The site on this Campylobacterota methyltransferase type 11 posed a problem of mixed chemistry. Its largely helical surface set leucines and isoleucines among glutamates, lysines and other polar groups, so a binder had to cover nonpolar patches without burying the neighbouring charges unpaired. All structures and outcomes here were computed rather than measured, and may be mistaken.

Target sequence: MPKIKPFENFSQEYELWFLKHTELYEAEVKAIKKLLPPFKNGIEIGVGSGQFAIPLDIKTGVEPSSAMAKIAETKGIKIIKGVAENIPLADEKYDFVLMVTTICFVDDPLMSLKNIYRILEPKGAVIIGFVDKNSQLGKLYEQNSQQSRFYKEAHFYTAEEIINLLEKVGFSHVTCVQTLFGNDVNHMNTAVKKGYGEGAFVAILAHKE

Starting binder sequence: HMTQKEIADFLRNELIRLIEISNRSPKSEFPRLLAQANALYDEAKKYARKYPKNPRFEQIANSVLTLFVFLKS

Folding the sequences together gives this model.
Amino acid sequence: MPKIKPFENFSQEYELWFLKHTELYEAEVKAIKKLLPPFKNGIEIGVGSGQFAIPLDIKTGVEPSSAMAKIAETKGIKIIKGVAENIPLADEKYDFVLMVTTICFVDDPLMSLKNIYRILEPKGAVIIGFVDKNSQLGKLYEQNSQQSRFYKEAHFYTAEEIINLLEKVGFSHVTCVQTLFGNDVNHMNTAVKKGYGEGAFVAILAHKE
Amino acid sequence: HMTQKEIADFLRNELIRLIEISNRSPKSEFPRLLAQANALYDEAKKYARKYPKNPRFEQIANSVLTLFVFLKS
Repeated sequence: MPKIKPFENFSQEYELWFLKHTELYEAEVKAIKKLLPPFKNGIEIGVGSGQFAIPLDIKTGVEPSSAMAKIAETKGIKIIKGVAENIPLADEKYDFVLMVTTICFVDDPLMSLKNIYRILEPKGAVIIGFVDKNSQLGKLYEQNSQQSRFYKEAHFYTAEEIINLLEKVGFSHVTCVQTLFGNDVNHMNTAVKKGYGEGAFVAILAHKE
Repeated sequence: HMTQKEIADFLRNELIRLIEISNRSPKSEFPRLLAQANALYDEAKKYARKYPKNPRFEQIANSVLTLFVFLKS
């Protein structure tokens, strides 16, 4: 069963987080933009309220939460009701797929990535953005997840685990950037650097041949 | 004389305050709170037009839309 209950009940608190941590959010968007390929027909899986889709000019999203979907629609995003494990979309329809801070909430990450691969055109690309379990902040979030309204049902992955899943599905030409260095959300370093393993936020670009 | 960053921070802080009040308020207060949210939206959109290269003003306006959905529920 997909984990939508925290977002269904706490959309205002979700919005407050982005407002209170504007510099962290901007760093995450900047990291994704560093990898962003040109695209004509993009979609975000787990679009939420549209926090990443809008600044990245993605106009379509998949979202299981009716509350979040209504917010995203108010912002002009076309919503498809669904979950990453079962995307109700045709094969090879999009040239770009985005998934940000969603992989930790899916029940089956391998099936989710298989569905992303299926809906991508040949030569299409995916970006996965997520909190890296190996980072200092990722370890803190995992340790404290039971006290978090948004993360108590999350499962955090390492960048290596996500890369391995992407390759297992058939993606290639993997490129990573990272940001948000440190262990205090109020004093994070927001530089964007190549690779993974230190930054709390990692973005991974991968290609479908 | 306020910088773009100072103006954006002010509007963001006003929105945070309004969201927090709205979360603690009975529905009988929602018409008054919606009027305040509308004023904040209009102000954010005004600065977004004045400073189109600064993405924060449009981002703040979009965040007010989340509050609109809440207050109209």

In the binder's first helix, Arg12, Leu15, Ile16 and Ile19 gathered around target Leu16 and Leu19, while Glu20 paired with target Lys20. In its third helix, Arg56 paired with target Glu26, Ser63 and Thr66 hydrogen-bonded to target Glu15, and Leu65 and Val69 lay along the target stretch from Lys70 to Lys75. Each round mutated the parent sequence, meaning the best binder design up to that point.

## Round 1: Q59R+N62Y

The Q59R+N62Y variant's affinity was estimated to be higher than that of the starting sequence. Binder Gln59 had only grazed target Tyr25 and Glu26, whereas Arg59 lay against Tyr25 and hydrogen-bonded to target Thr22. Binder Tyr62 kept the asparagine's contact with target Lys75 and also reached target Ile54. Both larger side chains plausibly covered more surface, and they were carried forward together.

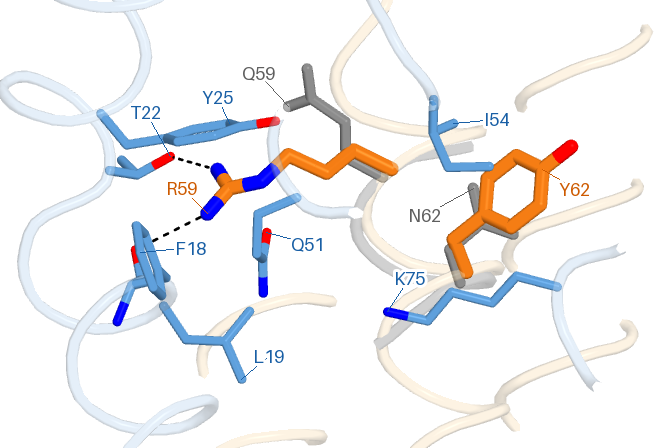
Q59R+N62Y, with old side chains in gray, new ones in orange and target residues, including Thr22, Tyr25, Ile54 and Lys75, in blue. Dashes in these pictures mark polar contacts in a single prediction; the description keeps to bonds found in a majority of the models.

## Round 2: S22A+N23V

Given S22A+N23V, the variant was expected to surpass the parent sequence in binding. Binder position 22 made no lasting contact before or after, while Val23 touched target Asn9 as well as Gln12, the asparagine's partner. The added packing or alanine's preference for helices may have helped. Both mutations were kept.

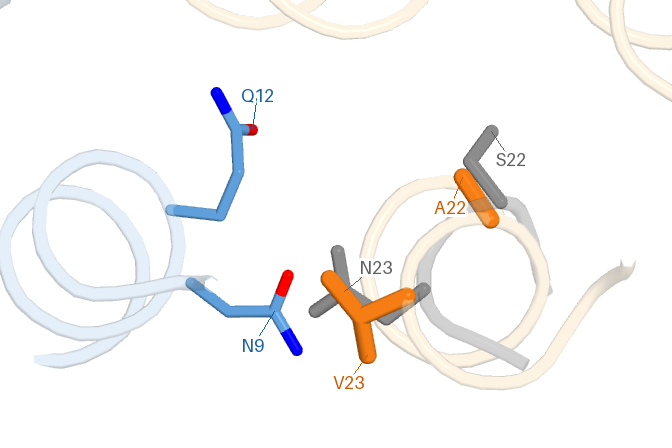
S22A+N23V near target Asn9 and Gln12.

## Round 3: R12V+I19A

Once R12V+I19A was made, the predicted interaction was severely undermined. Binder Arg12 had contacted target Leu19 and Thr22 and hydrogen-bonded to the Leu19 backbone, while binder Ile19 had covered target Leu16. The variant could not be placed reliably, so lost reach is only a likely explanation. The pair was dropped.

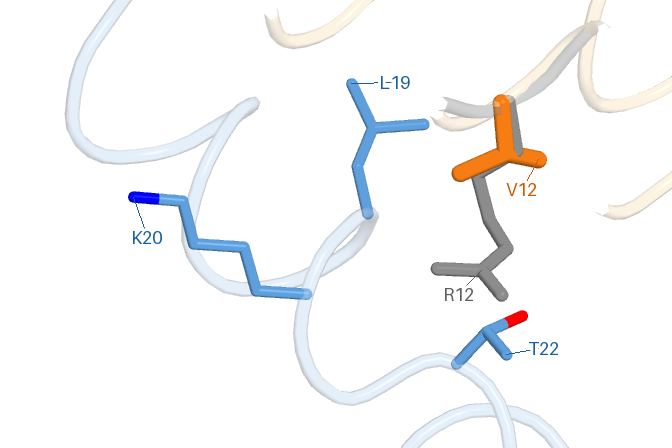
R12V, overlaid on the parent's pose, with target Leu19, Lys20 and Thr22.

## Round 4: V23S+R59H

Estimated affinity for V23S+R59H was lower than for the parent sequence, which was retained. Binder Ser23 lost valine's contact with target Asn9 and only brushed Gln12. Binder His59 still met target Tyr25, adding packing on Phe18 and a hydrogen bond to Gln51. These gains apparently did not offset the loss of valine's packing or arginine's charge.

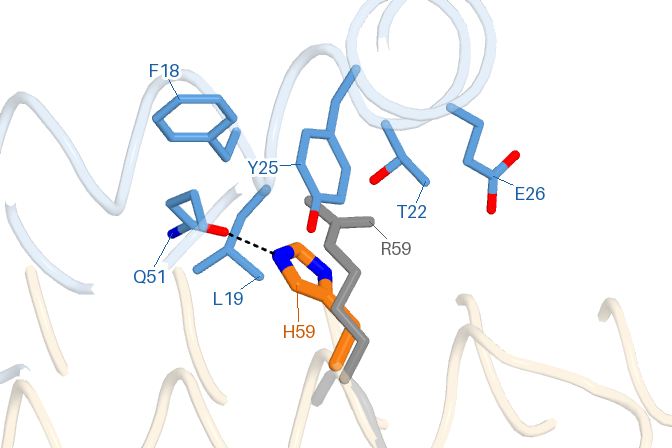
R59H among target Phe18, Tyr25 and Gln51.

## Round 5: L15I+R56T

With L15I+R56T, the binder was expected to fall far short of the parent sequence. Binder Ile15 still touched target Leu19, but Thr56, short and neutral, gave up arginine's salt bridge to target Glu26. That was the more visible loss, although a beta-branched side chain at position 15 could also have disturbed the helix. Neither mutation was kept.

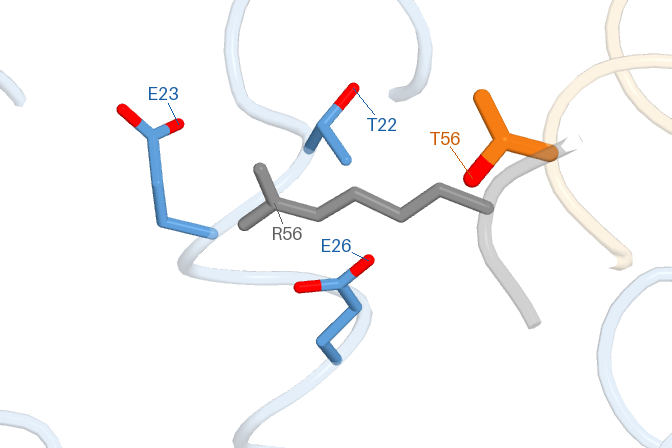
R56T with target Thr22, Glu23 and Glu26.

## Round 6: E20K+L67Q

E20K+L67Q greatly weakened the modelled interaction and was discarded. Binder Glu20 had rested on target Leu16 and paired with target Lys20, while binder Leu67 had scarcely reached target Gln12. No dependable complex emerged. Repulsion between the lysines was one plausible cause, and a polar residue at 67 might also have unsettled the binder's fold.

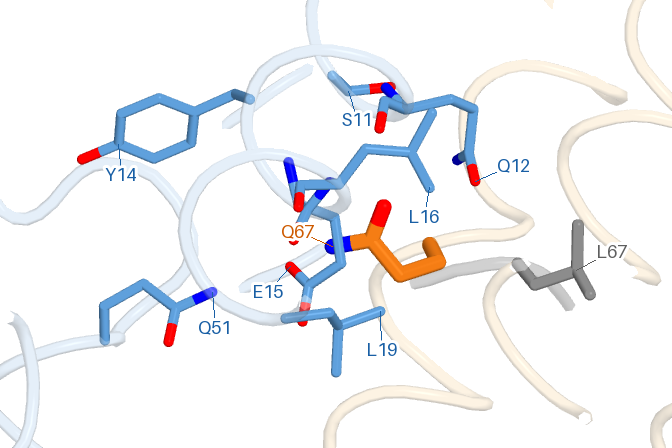
L67Q, overlaid on the parent's pose, near target Gln12, Glu15 and Leu16.

## Round 7: S63R+L65A

The S63R+L65A variant's affinity was estimated to be far below that of the parent sequence. Binder Ser63 had hydrogen-bonded to target Glu15, and binder Leu65 had covered target Thr74 and Lys75. The new arrangement was uncertain, but arginine may have been too bulky despite its complementary charge, and alanine too small. The parent sequence stood.

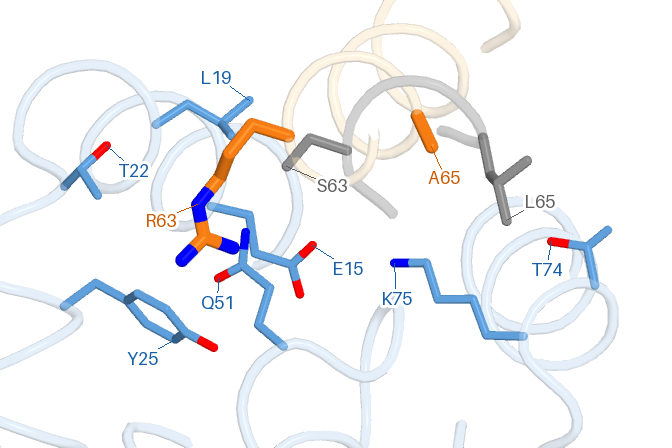
S63R+L65A with target Glu15, Thr74 and Lys75.

## Round 8: I19L+V69A

Given I19L+V69A, binding was expected to trail the parent sequence by a wide margin, and the pair was rejected. Leucine at binder position 19 still met target Leu16. Binder Ala69, however, only skimmed target Lys70, Ile71 and Thr74, suggesting that it underfilled the space valine had occupied. Binder Ser63 also lost its hold on target Glu15.

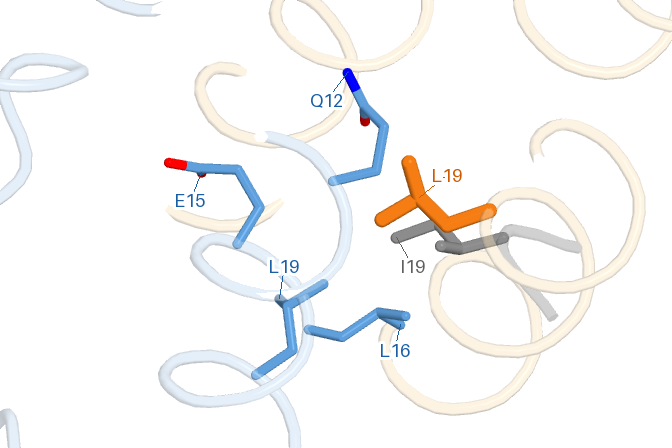
I19L beside target Gln12, Leu16 and Leu19.

## Round 9: R56N+V69R

After R56N+V69R, the computed interaction was much weaker, with no trustworthy placement of the binder. Asparagine removed the charge that had paired with target Glu26. Arginine at binder position 69 put a long, positive side chain where valine had nestled against target Lys70, Ile71 and Thr74, possibly causing crowding or repulsion. Both were set aside.

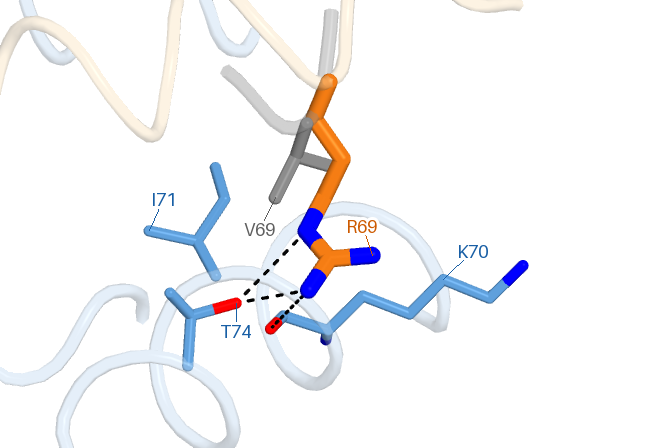
V69R with target Lys70, Ile71 and Thr74.

## Round 10: E20I+V69S

Affinity for E20I+V69S was estimated to be much lower than for the parent sequence, which stayed in place. The binder shifted, and its Ile20 met target Phe105 and Phe156 instead of Leu16 and Lys20. Binder Ser69 held none of valine's contacts. The new nonpolar packing seemed a poor substitute for the original anchors.

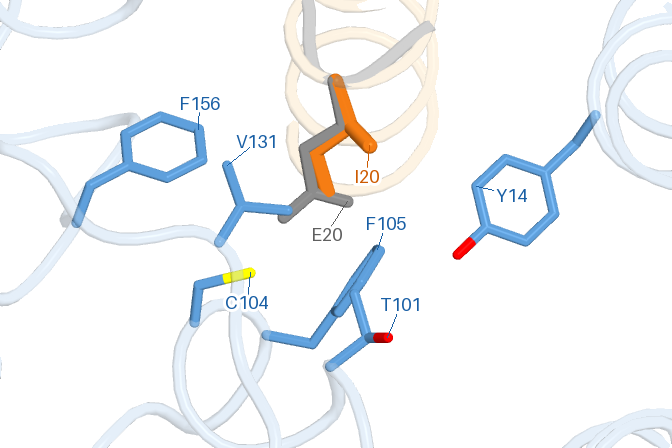
E20I, with the parent binder overlaid on the new pose, near target Phe105 and Phe156.

## Round 11: R59Q+L67F

The R59Q+L67F variant was expected to bind far less well than the parent sequence and was not kept. Restoring glutamine at binder position 59 left only a glancing contact with target Tyr25 and Glu26, consistent with arginine having contributed in round 1. Binder Phe67, like leucine, hardly touched target Gln12, so any effect it had was probably indirect.

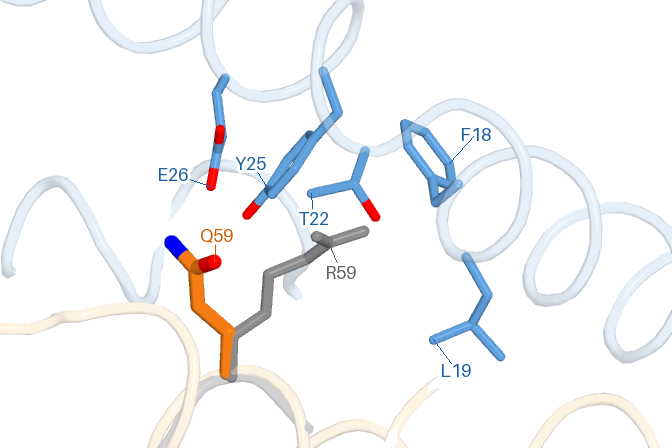
R59Q with target Thr22, Tyr25 and Glu26.

## Round 12: R59K+T66I

Once R59K+T66I was introduced, the predicted interaction deteriorated sharply. Binder Thr66 had hydrogen-bonded to target Glu15 and Lys75. Isoleucine, lacking a hydroxyl, instead met target Leu19 and Ser49 as the binder moved. Binder Lys59 kept a positive charge but found no steady partner. The lost hydrogen bonds may have helped position the helix, and neither mutation was adopted.

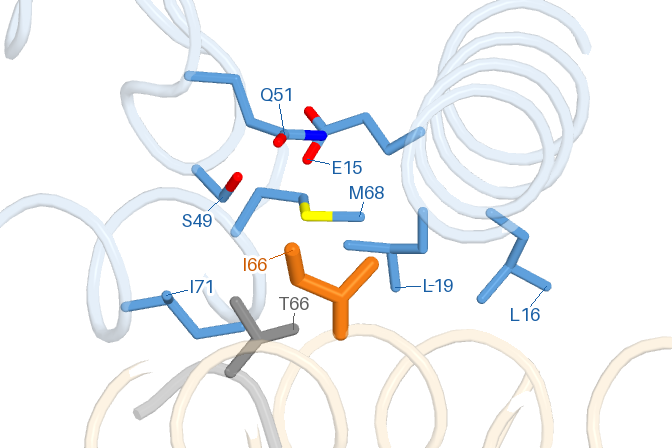
T66I among target Glu15, Leu19, Ser49 and Ile71.

## Round 13: I16K+R56E

The I16K+R56E variant's estimated affinity lay far below that of the parent sequence, and its binding mode was unresolved. Binder Ile16 had spanned target Leu16, Leu19 and Lys20, a nonpolar and positive setting unlikely to welcome lysine. Binder Glu56 would presumably have repelled target Glu26, arginine's former partner. The pair was dropped.

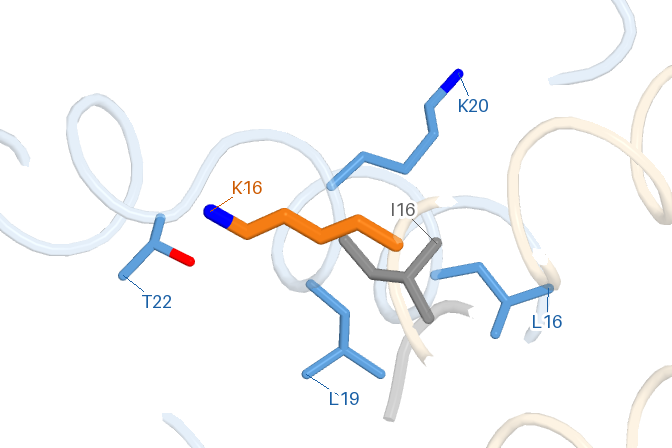
I16K with target Leu16, Leu19 and Lys20.

## Round 14: L65F+F70M

Given L65F+F70M, the variant was expected to fall well short of the parent sequence, which was retained. Binder Phe65 still covered target Thr74 and Lys75, while Met70 kept phenylalanine's contact with target Gln12 but not Asn9. Binder Thr66 lost its hydrogen bond to target Lys75. Such modest changes did not fully explain so large a drop.

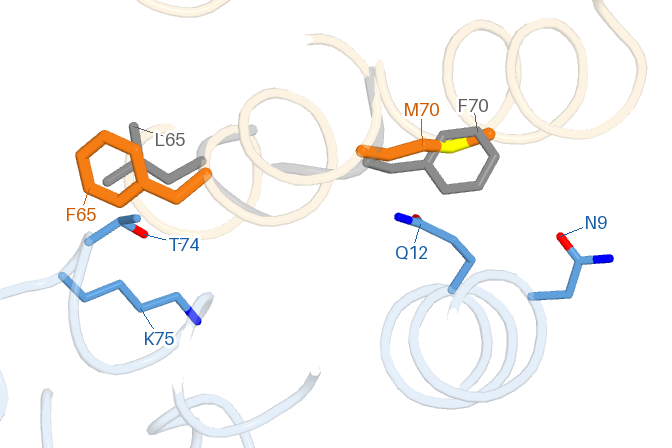
L65F+F70M with target Asn9, Gln12, Thr74 and Lys75.

## Round 15: F68K+F70K

F68K+F70K strengthened the modelled interaction. Binder Lys70 stayed against target Gln12 and hydrogen-bonded to target Asn9, which phenylalanine had merely touched, so an amine may have suited these amide side chains better than a ring. Binder position 68 had no stable target contact in either form, though its new charge could have mattered. Both lysines joined the parent sequence.

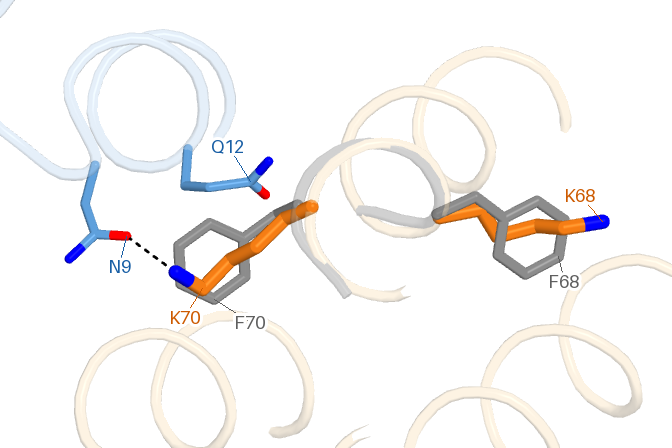
F68K+F70K near target Asn9 and Gln12.

## Round 16: L15A+L65I

Affinity with L15A+L65I was estimated to be far lower than that of the parent sequence. Binder Ala15 scarcely reached target Leu19, probably leaving a gap in the nonpolar patch. Binder Ile65 retained target Thr74 and Lys75 as partners, but the hydrogen bond from binder Lys70 to target Asn9 disappeared. Neither change was kept.

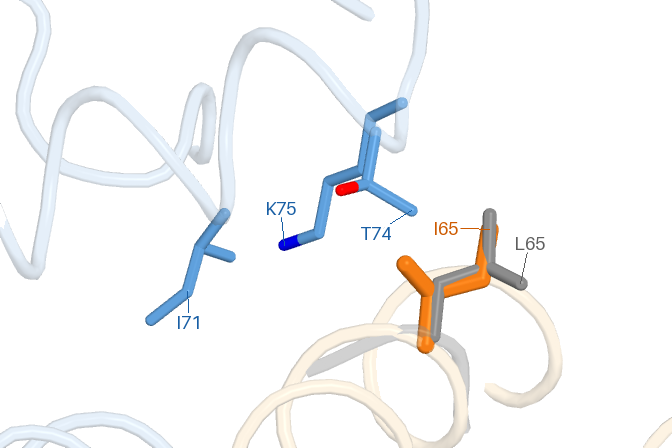
L65I beside target Ile71, Thr74 and Lys75.

## Round 17: S63T+L65R

With S63T+L65R, binding was expected to lag far behind the parent sequence. Binder Thr63 kept a hydroxyl, yet leaned on target Leu19 instead of bonding to Glu15. Binder Arg65 exchanged leucine's packing on target Thr74 and Lys75 for a hydrogen bond to the Thr74 backbone. Either trade could have been costly, and both were discarded.

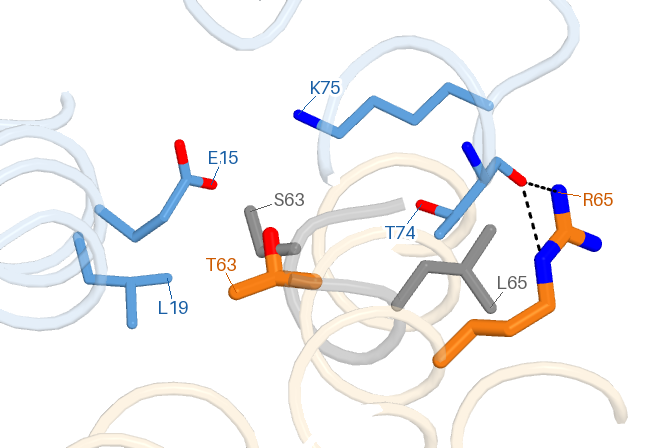
S63T+L65R with target Glu15, Leu19, Thr74 and Lys75.

## Round 18: I16L+R59L

Once I16L+R59L was made, the predicted interaction was heavily undermined. Leucine at binder position 16 reached target Leu19 and Lys20 but no longer target Leu16, hinting that shape mattered as well as hydrophobicity. Binder Leu59 touched target Pro55, whereas arginine had lain on Tyr25 and, in this parent sequence, paired with Glu26. The pair was rejected.

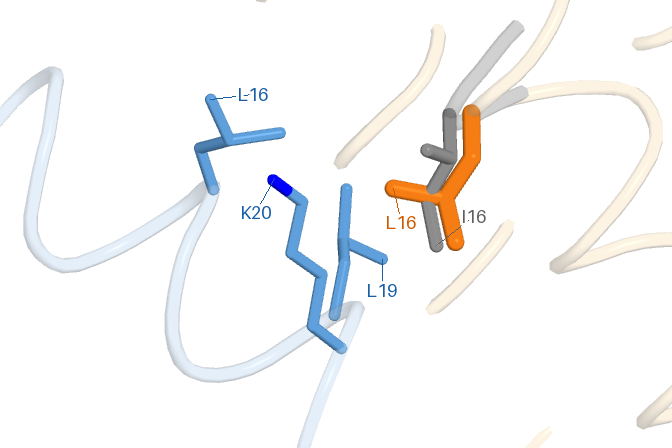
I16L against target Leu16, Leu19 and Lys20.

## The final design and what the target favors

The best design came from round 15 and carried S22A+N23V+Q59R+N62Y+F68K+F70K. It was predicted to bind far better than the starting binder, with a confidently modelled interface.

Final binder sequence: HMTQKEIADFLRNELIRLIEIAVRSPKSEFPRLLAQANALYDEAKKYARKYPKNPRFERIAYSVLTLKVKLKS

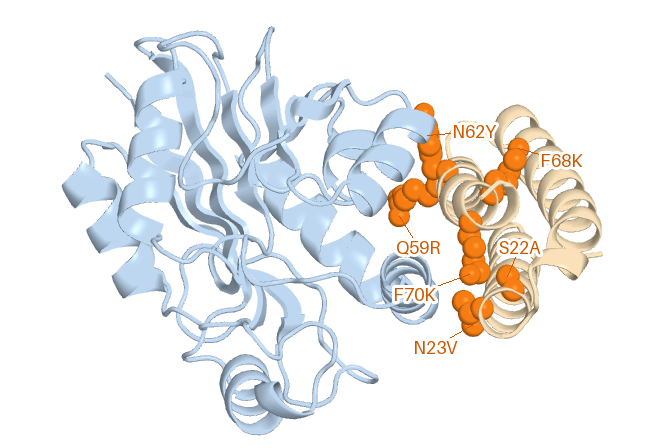
The whole final complex, with the target in pale blue, the binder in pale orange and side chains that differ from the start as orange spheres.

Because mutations came in pairs, preferences at single positions remain inferences. On the binder's first helix, the predictions favored Leu15, Ile16 and Ile19 as a nonpolar cover for target Leu16 and Leu19. Around them, binder Arg12 bonded to the target backbone, Glu20 paired with target Lys20, and Val23 packed on target Asn9 and Gln12.

On the third helix, they favored arginines at 56 and 59 facing target Glu26, with Arg59 also on target Tyr25, and tyrosine at 62 spanning target Ile54 and Lys75. Small hydroxyl side chains, serine at 63 and threonine at 66, served target Glu15. Aliphatic Leu65 and Val69 fitted the surface around target Thr74, and lysine at binder position 70 offered target Asn9 a hydrogen bond.

The predictions disfavored variants that shrank the nonpolar anchors or made them charged, removed or reversed the salt-bridging charges, or disrupted the hydrogen bonds to target Glu15. Even conservative swaps appeared among the poor variants, so matching side-chain shape looked important alongside matching chemistry.